Substitutions in a nanobody against a YgjP-like metallopeptidase domain-containing protein

Target, a YgjP-like metallopeptidase domain-containing protein: MLRLITREEFIQEIKKWSEELNVEPSTIQMREMKRKVASCSSKGRITFDKSILKMSKKERDEIIVHELLHLRYPSHGKMFKAVLNSYINK

Starting nanobody, numbered sequentially rather than by an antibody scheme: QVQLQESGGGLVQAGGSLRLSCAASGSTSKIGDEGWYRQAPGKEREFVAAIFTGGSIFYADSVKGRFTISRDNAKNTVYLQMNSLKPEDTAVYYCAVEDKPNPDELYWGQGTQVTVSS

The predicted pose of the binder on its target:
Amino acid sequence: MLRLITREEFIQEIKKWSEELNVEPSTIQMREMKRKVASCSSKGRITFDKSILKMSKKERDEIIVHELLHLRYPSHGKMFKAVLNSYINK
Amino acid sequence: QVQLQESGGGLVQAGGSLRLSCAASGSTSKIGDEGWYRQAPGKEREFVAAIFTGGSIFYADSVKGRFTISRDNAKNTVYLQMNSLKPEDTAVYYCAVEDKPNPDELYWGQGTQVTVSS
């Protein structure tokens, strides 16, 4: 049975990935979201749905890395997916 | 359609260097993101490096610090400079490009063999 992580623990996960990817979001927000589990604005604000705290670490890592990569690259082609997978599945 | 022609493979001793080239011709204005993959015998093709249309560059962890991807837009050519080569780098190396209209599809070159001897 998976245990919820805290908001503070989640923020630390994001900081660790930000350092690895050498990117920095301008702000990080947590909201209740209807259609997405995360989004990234053109100004570098990343918003995560509160349900992410209930996900597995693998699921959280995928969402975090996906949104952090969008700070530098907004499209979702097959090459973007390959880059994402190389970080997640190492 | 885009045609890709790879070159620069060969046999090299461990610690050596090779530079791969991938020249694109045909409908080159429709090329999106570009990259390199490799396939060792008995293994699945794996991602090596990418250069995105915006200039962002990404590497697989196993080659980071040793390989450098670059692009010459005037020649429609992508390069992979491979330094400090290891026997584990032995593979067929494939150039890959996205088709902008269909970014879920990659176009592939024929591959060039890189063999690193100990």

All structures and outcomes here are computed predictions, untested by experiment.

1. Problem: Can the F58→L/P103→E mutant out-bind its parent, the starting nanobody? Solution: No, it is predicted to fall short. In the parent, binder F58 in CDR2 rests against target L69 and V83, while binder P103 in CDR3 shares a backbone-to-backbone hydrogen bond with target K78. The mutant has no reliable pose. Losing either the aromatic ring or proline's stiffness could be responsible, and the parent is kept.

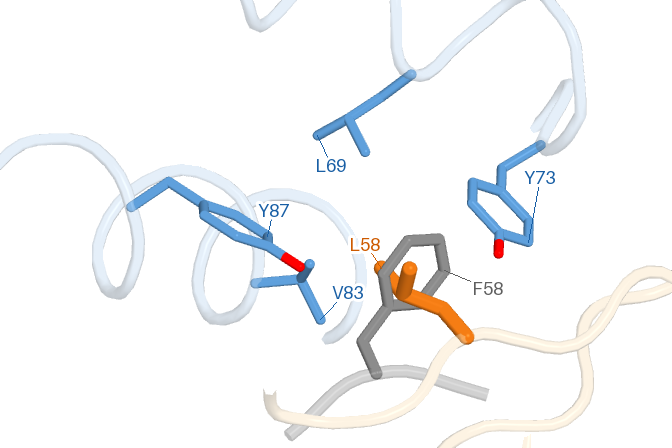
F58→L near target L69, Y73, V83 and Y87, with the old side chain gray, the new one orange and target residues blue. Here and below, any dashes link polar atoms that lie close in one sampled model; the text follows the consensus of the predictions, so the two can differ.

2. Problem: Is L106→E better, worse or the same as the parent for binding? Solution: Worse, by prediction. Binder L106 in CDR3 lies against target K78. A glutamate might seem a natural partner for lysine, but the mutant cannot be placed with confidence. The leucine probably uses the hydrocarbon stem of the lysine, which a carboxylate would cover poorly. L106 stays.

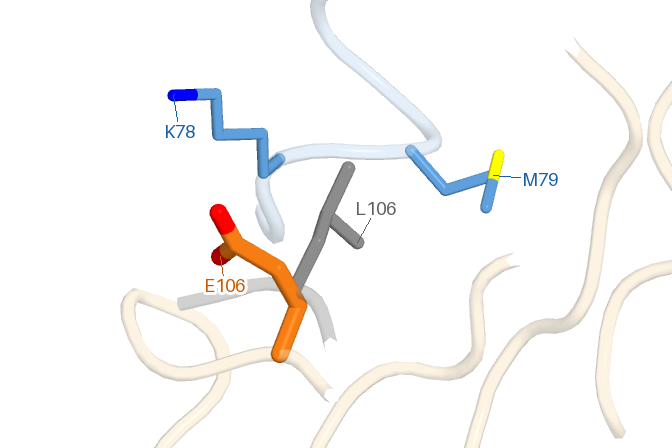
L106→E beside target K78 and M79.

3. Problem: Does D33→N/E98→I strengthen the binder's hold? Solution: No, predicted binding gets weaker. Binder D33 in CDR1 hydrogen-bonds to target Y73 and touches both Y73 and M79. Binder E98 in CDR3 contacts target G77 and M79 and hydrogen-bonds to the backbone of K78 and M79. An isoleucine side chain cannot make those bonds, a plausible cost, but without a dependable pose or single mutants the cause remains open. Both substitutions are dropped.

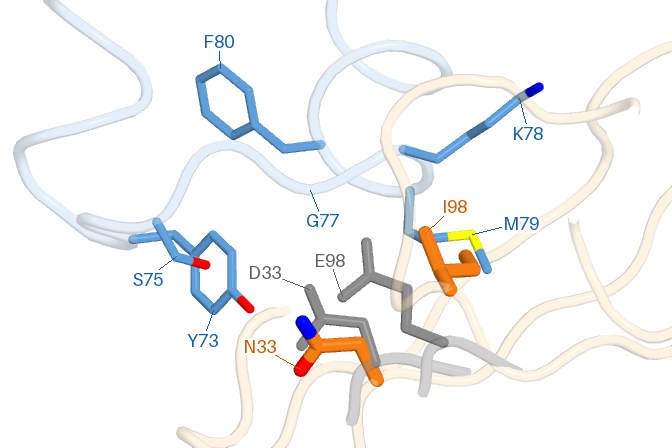
D33→N/E98→I with target Y73, S75, G77, K78 and M79.

4. Problem: Would D33→T/G35→S/P103→V tighten or loosen the grip on the target? Solution: Loosen it, as modelled. Threonine replaces the binder aspartate that bonds to target Y73, serine adds a side chain where CDR1 only grazes target M79, and valine removes the proline whose backbone pairs with target K78. No convincing complex emerges to show which change matters, and the parent stands.

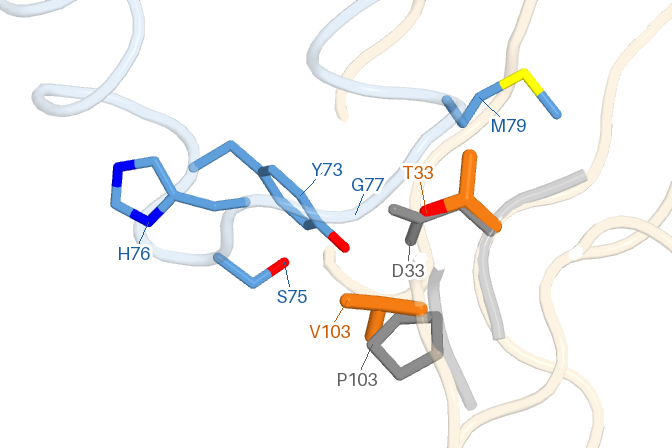
D33→T and P103→V near target Y73, S75, H76, G77 and M79.

5. Problem: Is D33→S/S56→K expected to enhance or reduce affinity? Solution: It is expected to reduce it. Serine at binder position 33 may be too short to reach target Y73. Binder S56 in CDR2 just brushes target R72, so lysine there could bring like charges together. Both ideas are inferences, since the mutant's placement is uncertain. Neither substitution is kept.

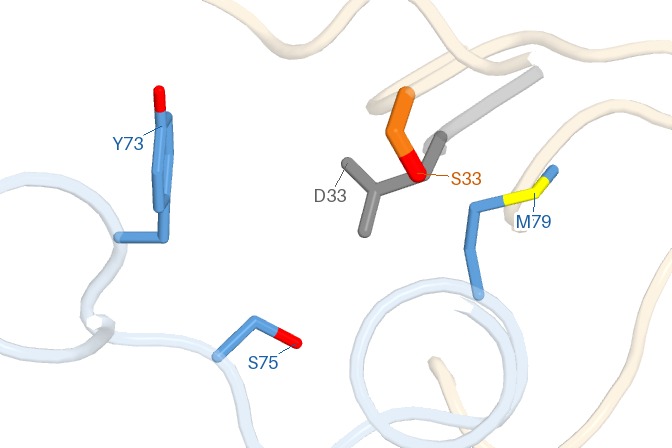
D33→S with target Y73, S75 and M79.

6. Problem: Is F52→Y/F58→H harmful or helpful? Solution: Harmful, the prediction suggests. In CDR2, binder F52 contacts target Y73, M79, F80 and V83, and binder F58 covers target L69 and V83. Both substitutions bring polar groups to a largely hydrophobic surface, which may be why the mutant finds no trustworthy pose. The parent is unchanged.

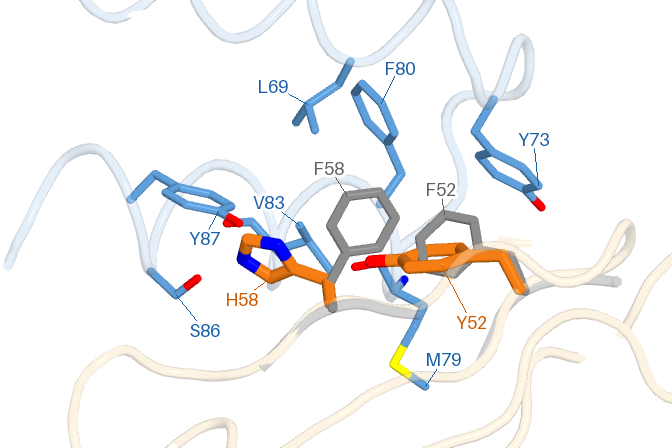
F52→Y/F58→H among target L69, Y73, M79, F80 and V83.

7. Problem: Can G35→D/F52→Y out-bind the parent? Solution: No, the two roughly tie in the prediction. The mutant, however, docks differently. Binder position 35, formerly at the fringe of target M79, now forms a salt bridge with target K54. Binder Y52 leaves the patch around target Y73 and M79 for E32, S51 and K54, hydrogen-bonding to the S51 backbone. The tie therefore says little about what the original site tolerates, and the parent is retained.

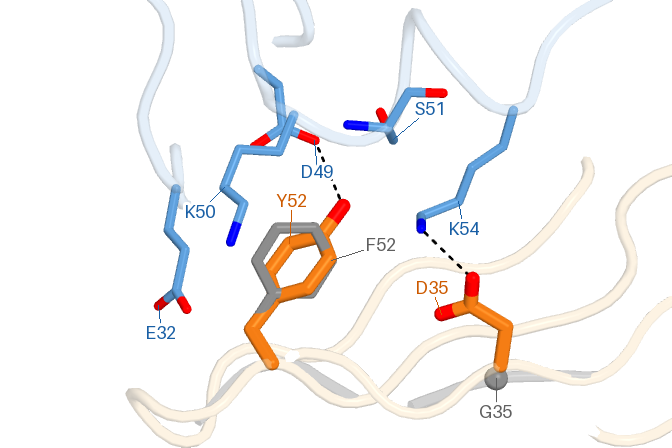
G35→D/F52→Y with target E32, D49, K50, S51 and K54.

8. Problem: Is F52→I better, worse or the same as the parent for binding? Solution: Far better, by prediction. Where the binder's phenylalanine touches target Y73, M79, F80 and V83, isoleucine touches only Y73. Its neighbours gain, though: the backbone of binder I57 now hydrogen-bonds to target R72, and binder F58 also leans on that arginine. The smaller, still hydrophobic side chain probably lets CDR2 settle more comfortably, so a residue with many contacts need not be the best fit. This mutant becomes the parent.

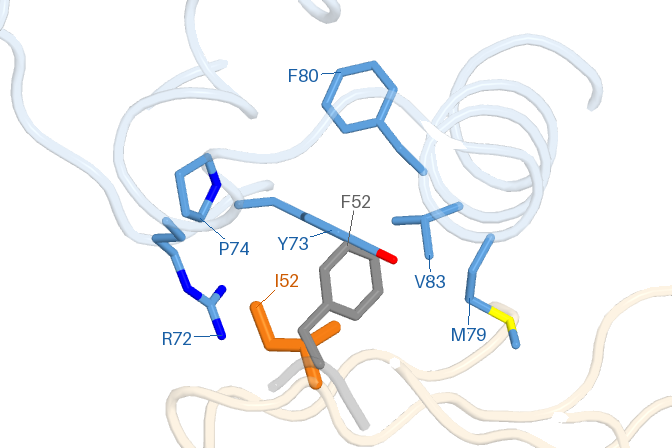
F52→I with target R72, Y73, M79, F80 and V83.

9. Problem: Does A50→Y/S56→L/F58→V strengthen the binder's hold? Solution: No, computed binding gets much weaker. In the parent's CDR2, A50 touches target M79, S56 skims target R72, and F58 spans target L69, R72, Y73 and V83. Valine is unlikely to cover that span, although the other substitutions may also contribute. The mutant has no credible pose and is set aside.

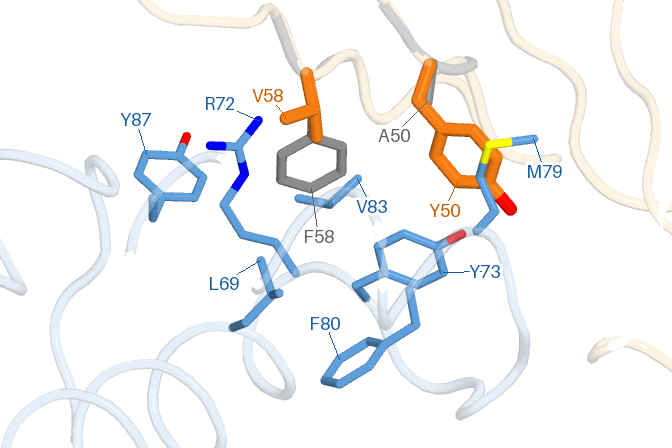
A50→Y and F58→V near target L69, R72, Y73, M79 and V83.

10. Problem: Would P103→Y/L106→K tighten or loosen the grip? Solution: Loosen it greatly, as modelled. Both binder residues engage target K78, P103 through its backbone and L106 by packing. Tyrosine may let the loop lose its shape, and the new lysine may repel the target's. With no reliable pose, neither effect is established. The parent stays.

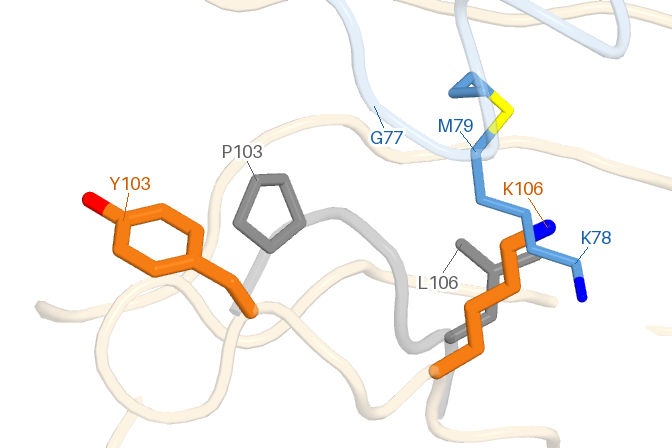
P103→Y/L106→K beside target G77, K78 and M79.

11. Problem: Is D33→N/A50→F/G54→N expected to enhance or reduce affinity? Solution: It is expected to enhance it. Binder N33 keeps the parent's hydrogen bonds to target Y73 and S75, though it no longer touches M79. Binder F50 extends alanine's contact with target M79 to A82 and V83. In CDR2, N54 bonds to the target R72 backbone, where glycine has no steady contact. Elsewhere, binder E98 gains a hydrogen bond to target Y73, and binder P103 and L106 reach target G77 and M79, respectively. Binder framework residue Y37 loses target M79 and A82, and binder F47 loses A82, suggesting that the new ring takes over that hydrophobic surface. No substitution can be credited alone, and all three pass into the new parent.

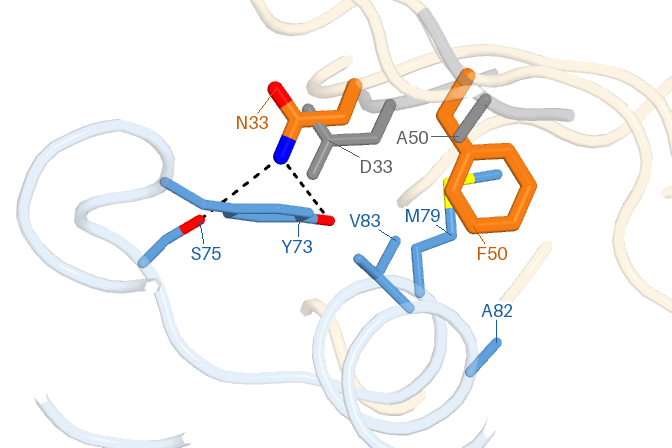
D33→N and A50→F with target Y73, S75, M79, A82 and V83.

12. Problem: Is N33→F/I52→F/S56→D harmful or helpful? Solution: Very harmful, the prediction suggests. Phenylalanine at binder position 33 cannot keep the hydrogen bonds to target Y73 and S75, and at 52 it reverses the favourable change beside Y73. Binder S56 bonds to the target R72 backbone in this parent, and aspartate lacks its hydroxyl donor. Any of these could count against the mutant, whose pose is unresolved. It is discarded.

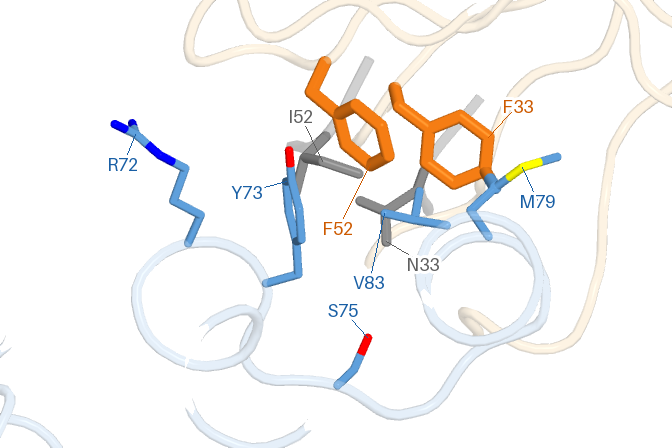
N33→F and I52→F near target R72, Y73, S75, M79 and V83.

13. Problem: Can G35→I/F58→Y/A96→S out-bind the parent? Solution: No, it is predicted to fall far short. Binder G35 and the CDR3 residue A96 sit at the edge of contact with target M79, while binder F58 covers target L69, R72, Y73 and V83. Isoleucine may crowd the interface, or the tyrosine hydroxyl may fit poorly, but there is no secure pose to judge by. The parent is kept.

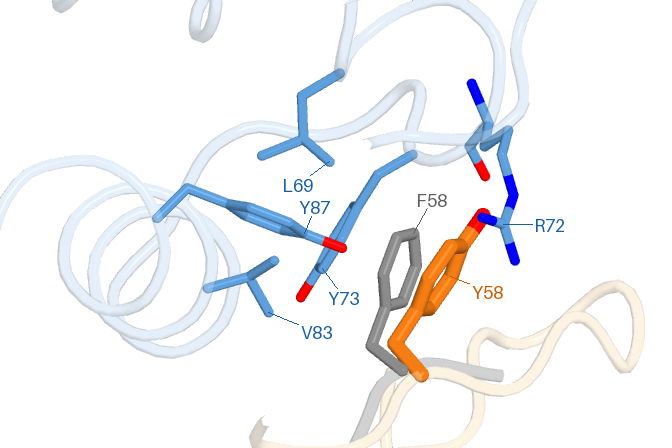
F58→Y with target L69, R72, Y73, V83 and Y87.

14. Problem: Is S56→N better, worse or the same as the parent for binding? Solution: About the same, by prediction. At binder position 56, asparagine hydrogen-bonds to the target R72 backbone just as serine does. Either small, neutral, polar side chain seems to serve, and S56 remains.

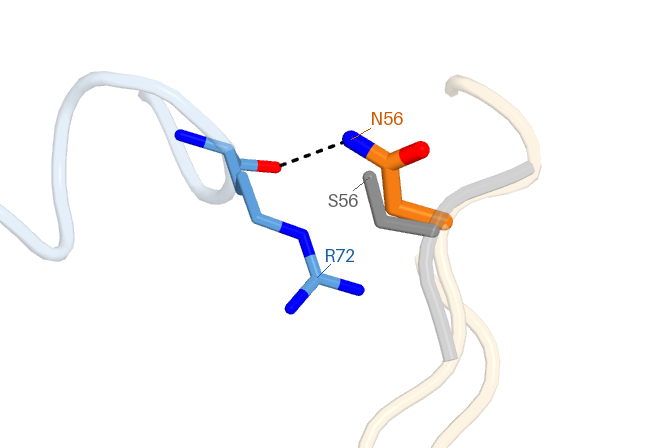
S56→N beside target R72.

15. Problem: Does K30→S/E34→Q strengthen the binder's hold? Solution: No, computed binding stays roughly where it is. Before and after, binder position 30 has no steady target contact, and position 34 only grazes target M79. These CDR1 charges appear to matter little to the interface, at least when removed together. The parent is unchanged.

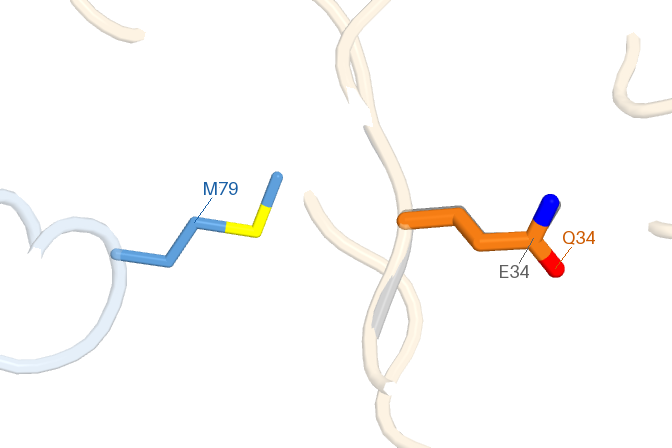
E34→Q near target M79.

16. Problem: Would F58→V tighten or loosen the grip? Solution: Loosen it greatly, as modelled. Binder F58 bridges target L69, R72, Y73 and V83, and with valine the binder has no dependable placement. Here the substitution stands alone, so the loss belongs to position 58, most likely because a short, branched side chain cannot replace the broad ring. It may also account for much of the loss in mutant 9. F58 stays.

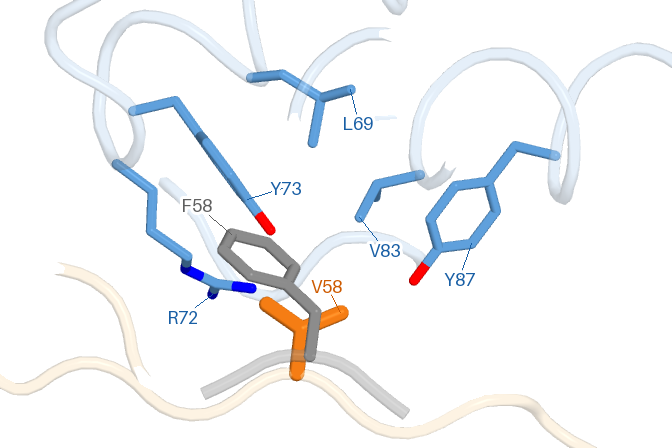
F58→V with target L69, R72, Y73, V83 and Y87.

17. Problem: Is S29→D/E98→D expected to enhance or reduce affinity? Solution: It is expected to enhance it. Binder position 29 in CDR1 has no steady target contact in either form. The shorter binder D98 still touches target M79 but gives up glutamate's hydrogen bond to target Y73. Binder N33 picks up contact with target M79, while binder D104 loses its salt bridge with target K81. These contacts do not clearly explain the gain, and neither substitution is tested alone. Both are carried forward.

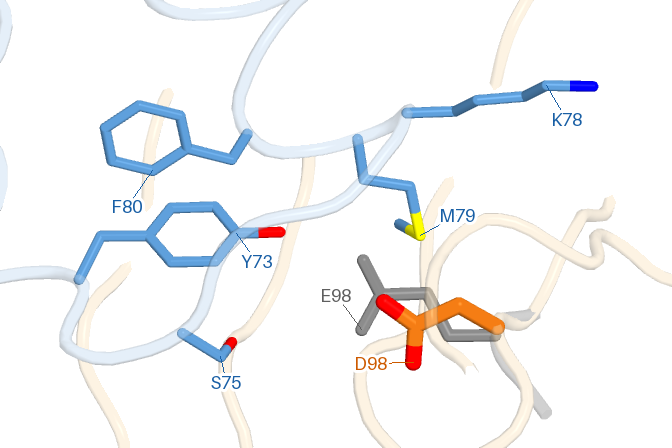
E98→D with target Y73, S75, K78, M79 and F80.

Mutant 17 is the best design overall, carrying S29→D/D33→N/A50→F/F52→I/G54→N/E98→D. It is predicted to bind far better than the starting nanobody, with moderate confidence in the modelled interface.

Final sequence: QVQLQESGGGLVQAGGSLRLSCAASGSTDKIGNEGWYRQAPGKEREFVAFIITNGSIFYADSVKGRFTISRDNAKNTVYLQMNSLKPEDTAVYYCAVDDKPNPDELYWGQGTQVTVSS

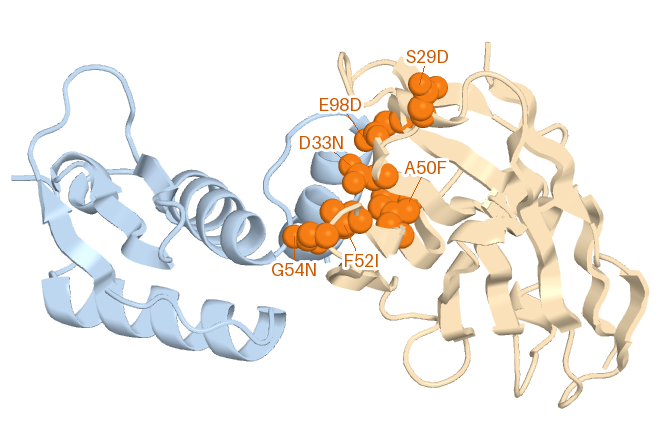
The whole final complex, with the target pale blue, the binder pale orange and side chains that differ from the start as orange spheres.

The predictions favour a binder that covers the target's helical patch of L69, M79, A82 and V83 with hydrophobic side chains and offers hydrogen bonds along the stretch from R72 to K78. CDR2 carries much of this. The clearest evidence supports a broad phenylalanine at binder position 58 and a compact isoleucine at 52, against target Y73. Binder F50 adds hydrophobic cover, N33 bonds to target Y73 and S75, and binder N54 bonds to the target R72 backbone, although these three are favoured only as a group. Target R72 is also held by the binder's I57 backbone and by serine or asparagine at 56.

In CDR3, the favoured design keeps P103 and L106 against target K78 and an acidic residue at 98 beside target M79, with aspartate preferred when accompanied by binder D29. From the framework, F47 meets target V83 and S86, and D61 pairs with target K90, though neither binder position is varied.

The predictions argue most directly against valine at binder position 58, phenylalanine at 52 and glutamate at 106. More tentatively, because these changes come only in combinations, they also discourage other replacements of F58, a charge at 56, lysine at 106, a hydrophobic residue at 33 or 98, and loss of the proline at 103.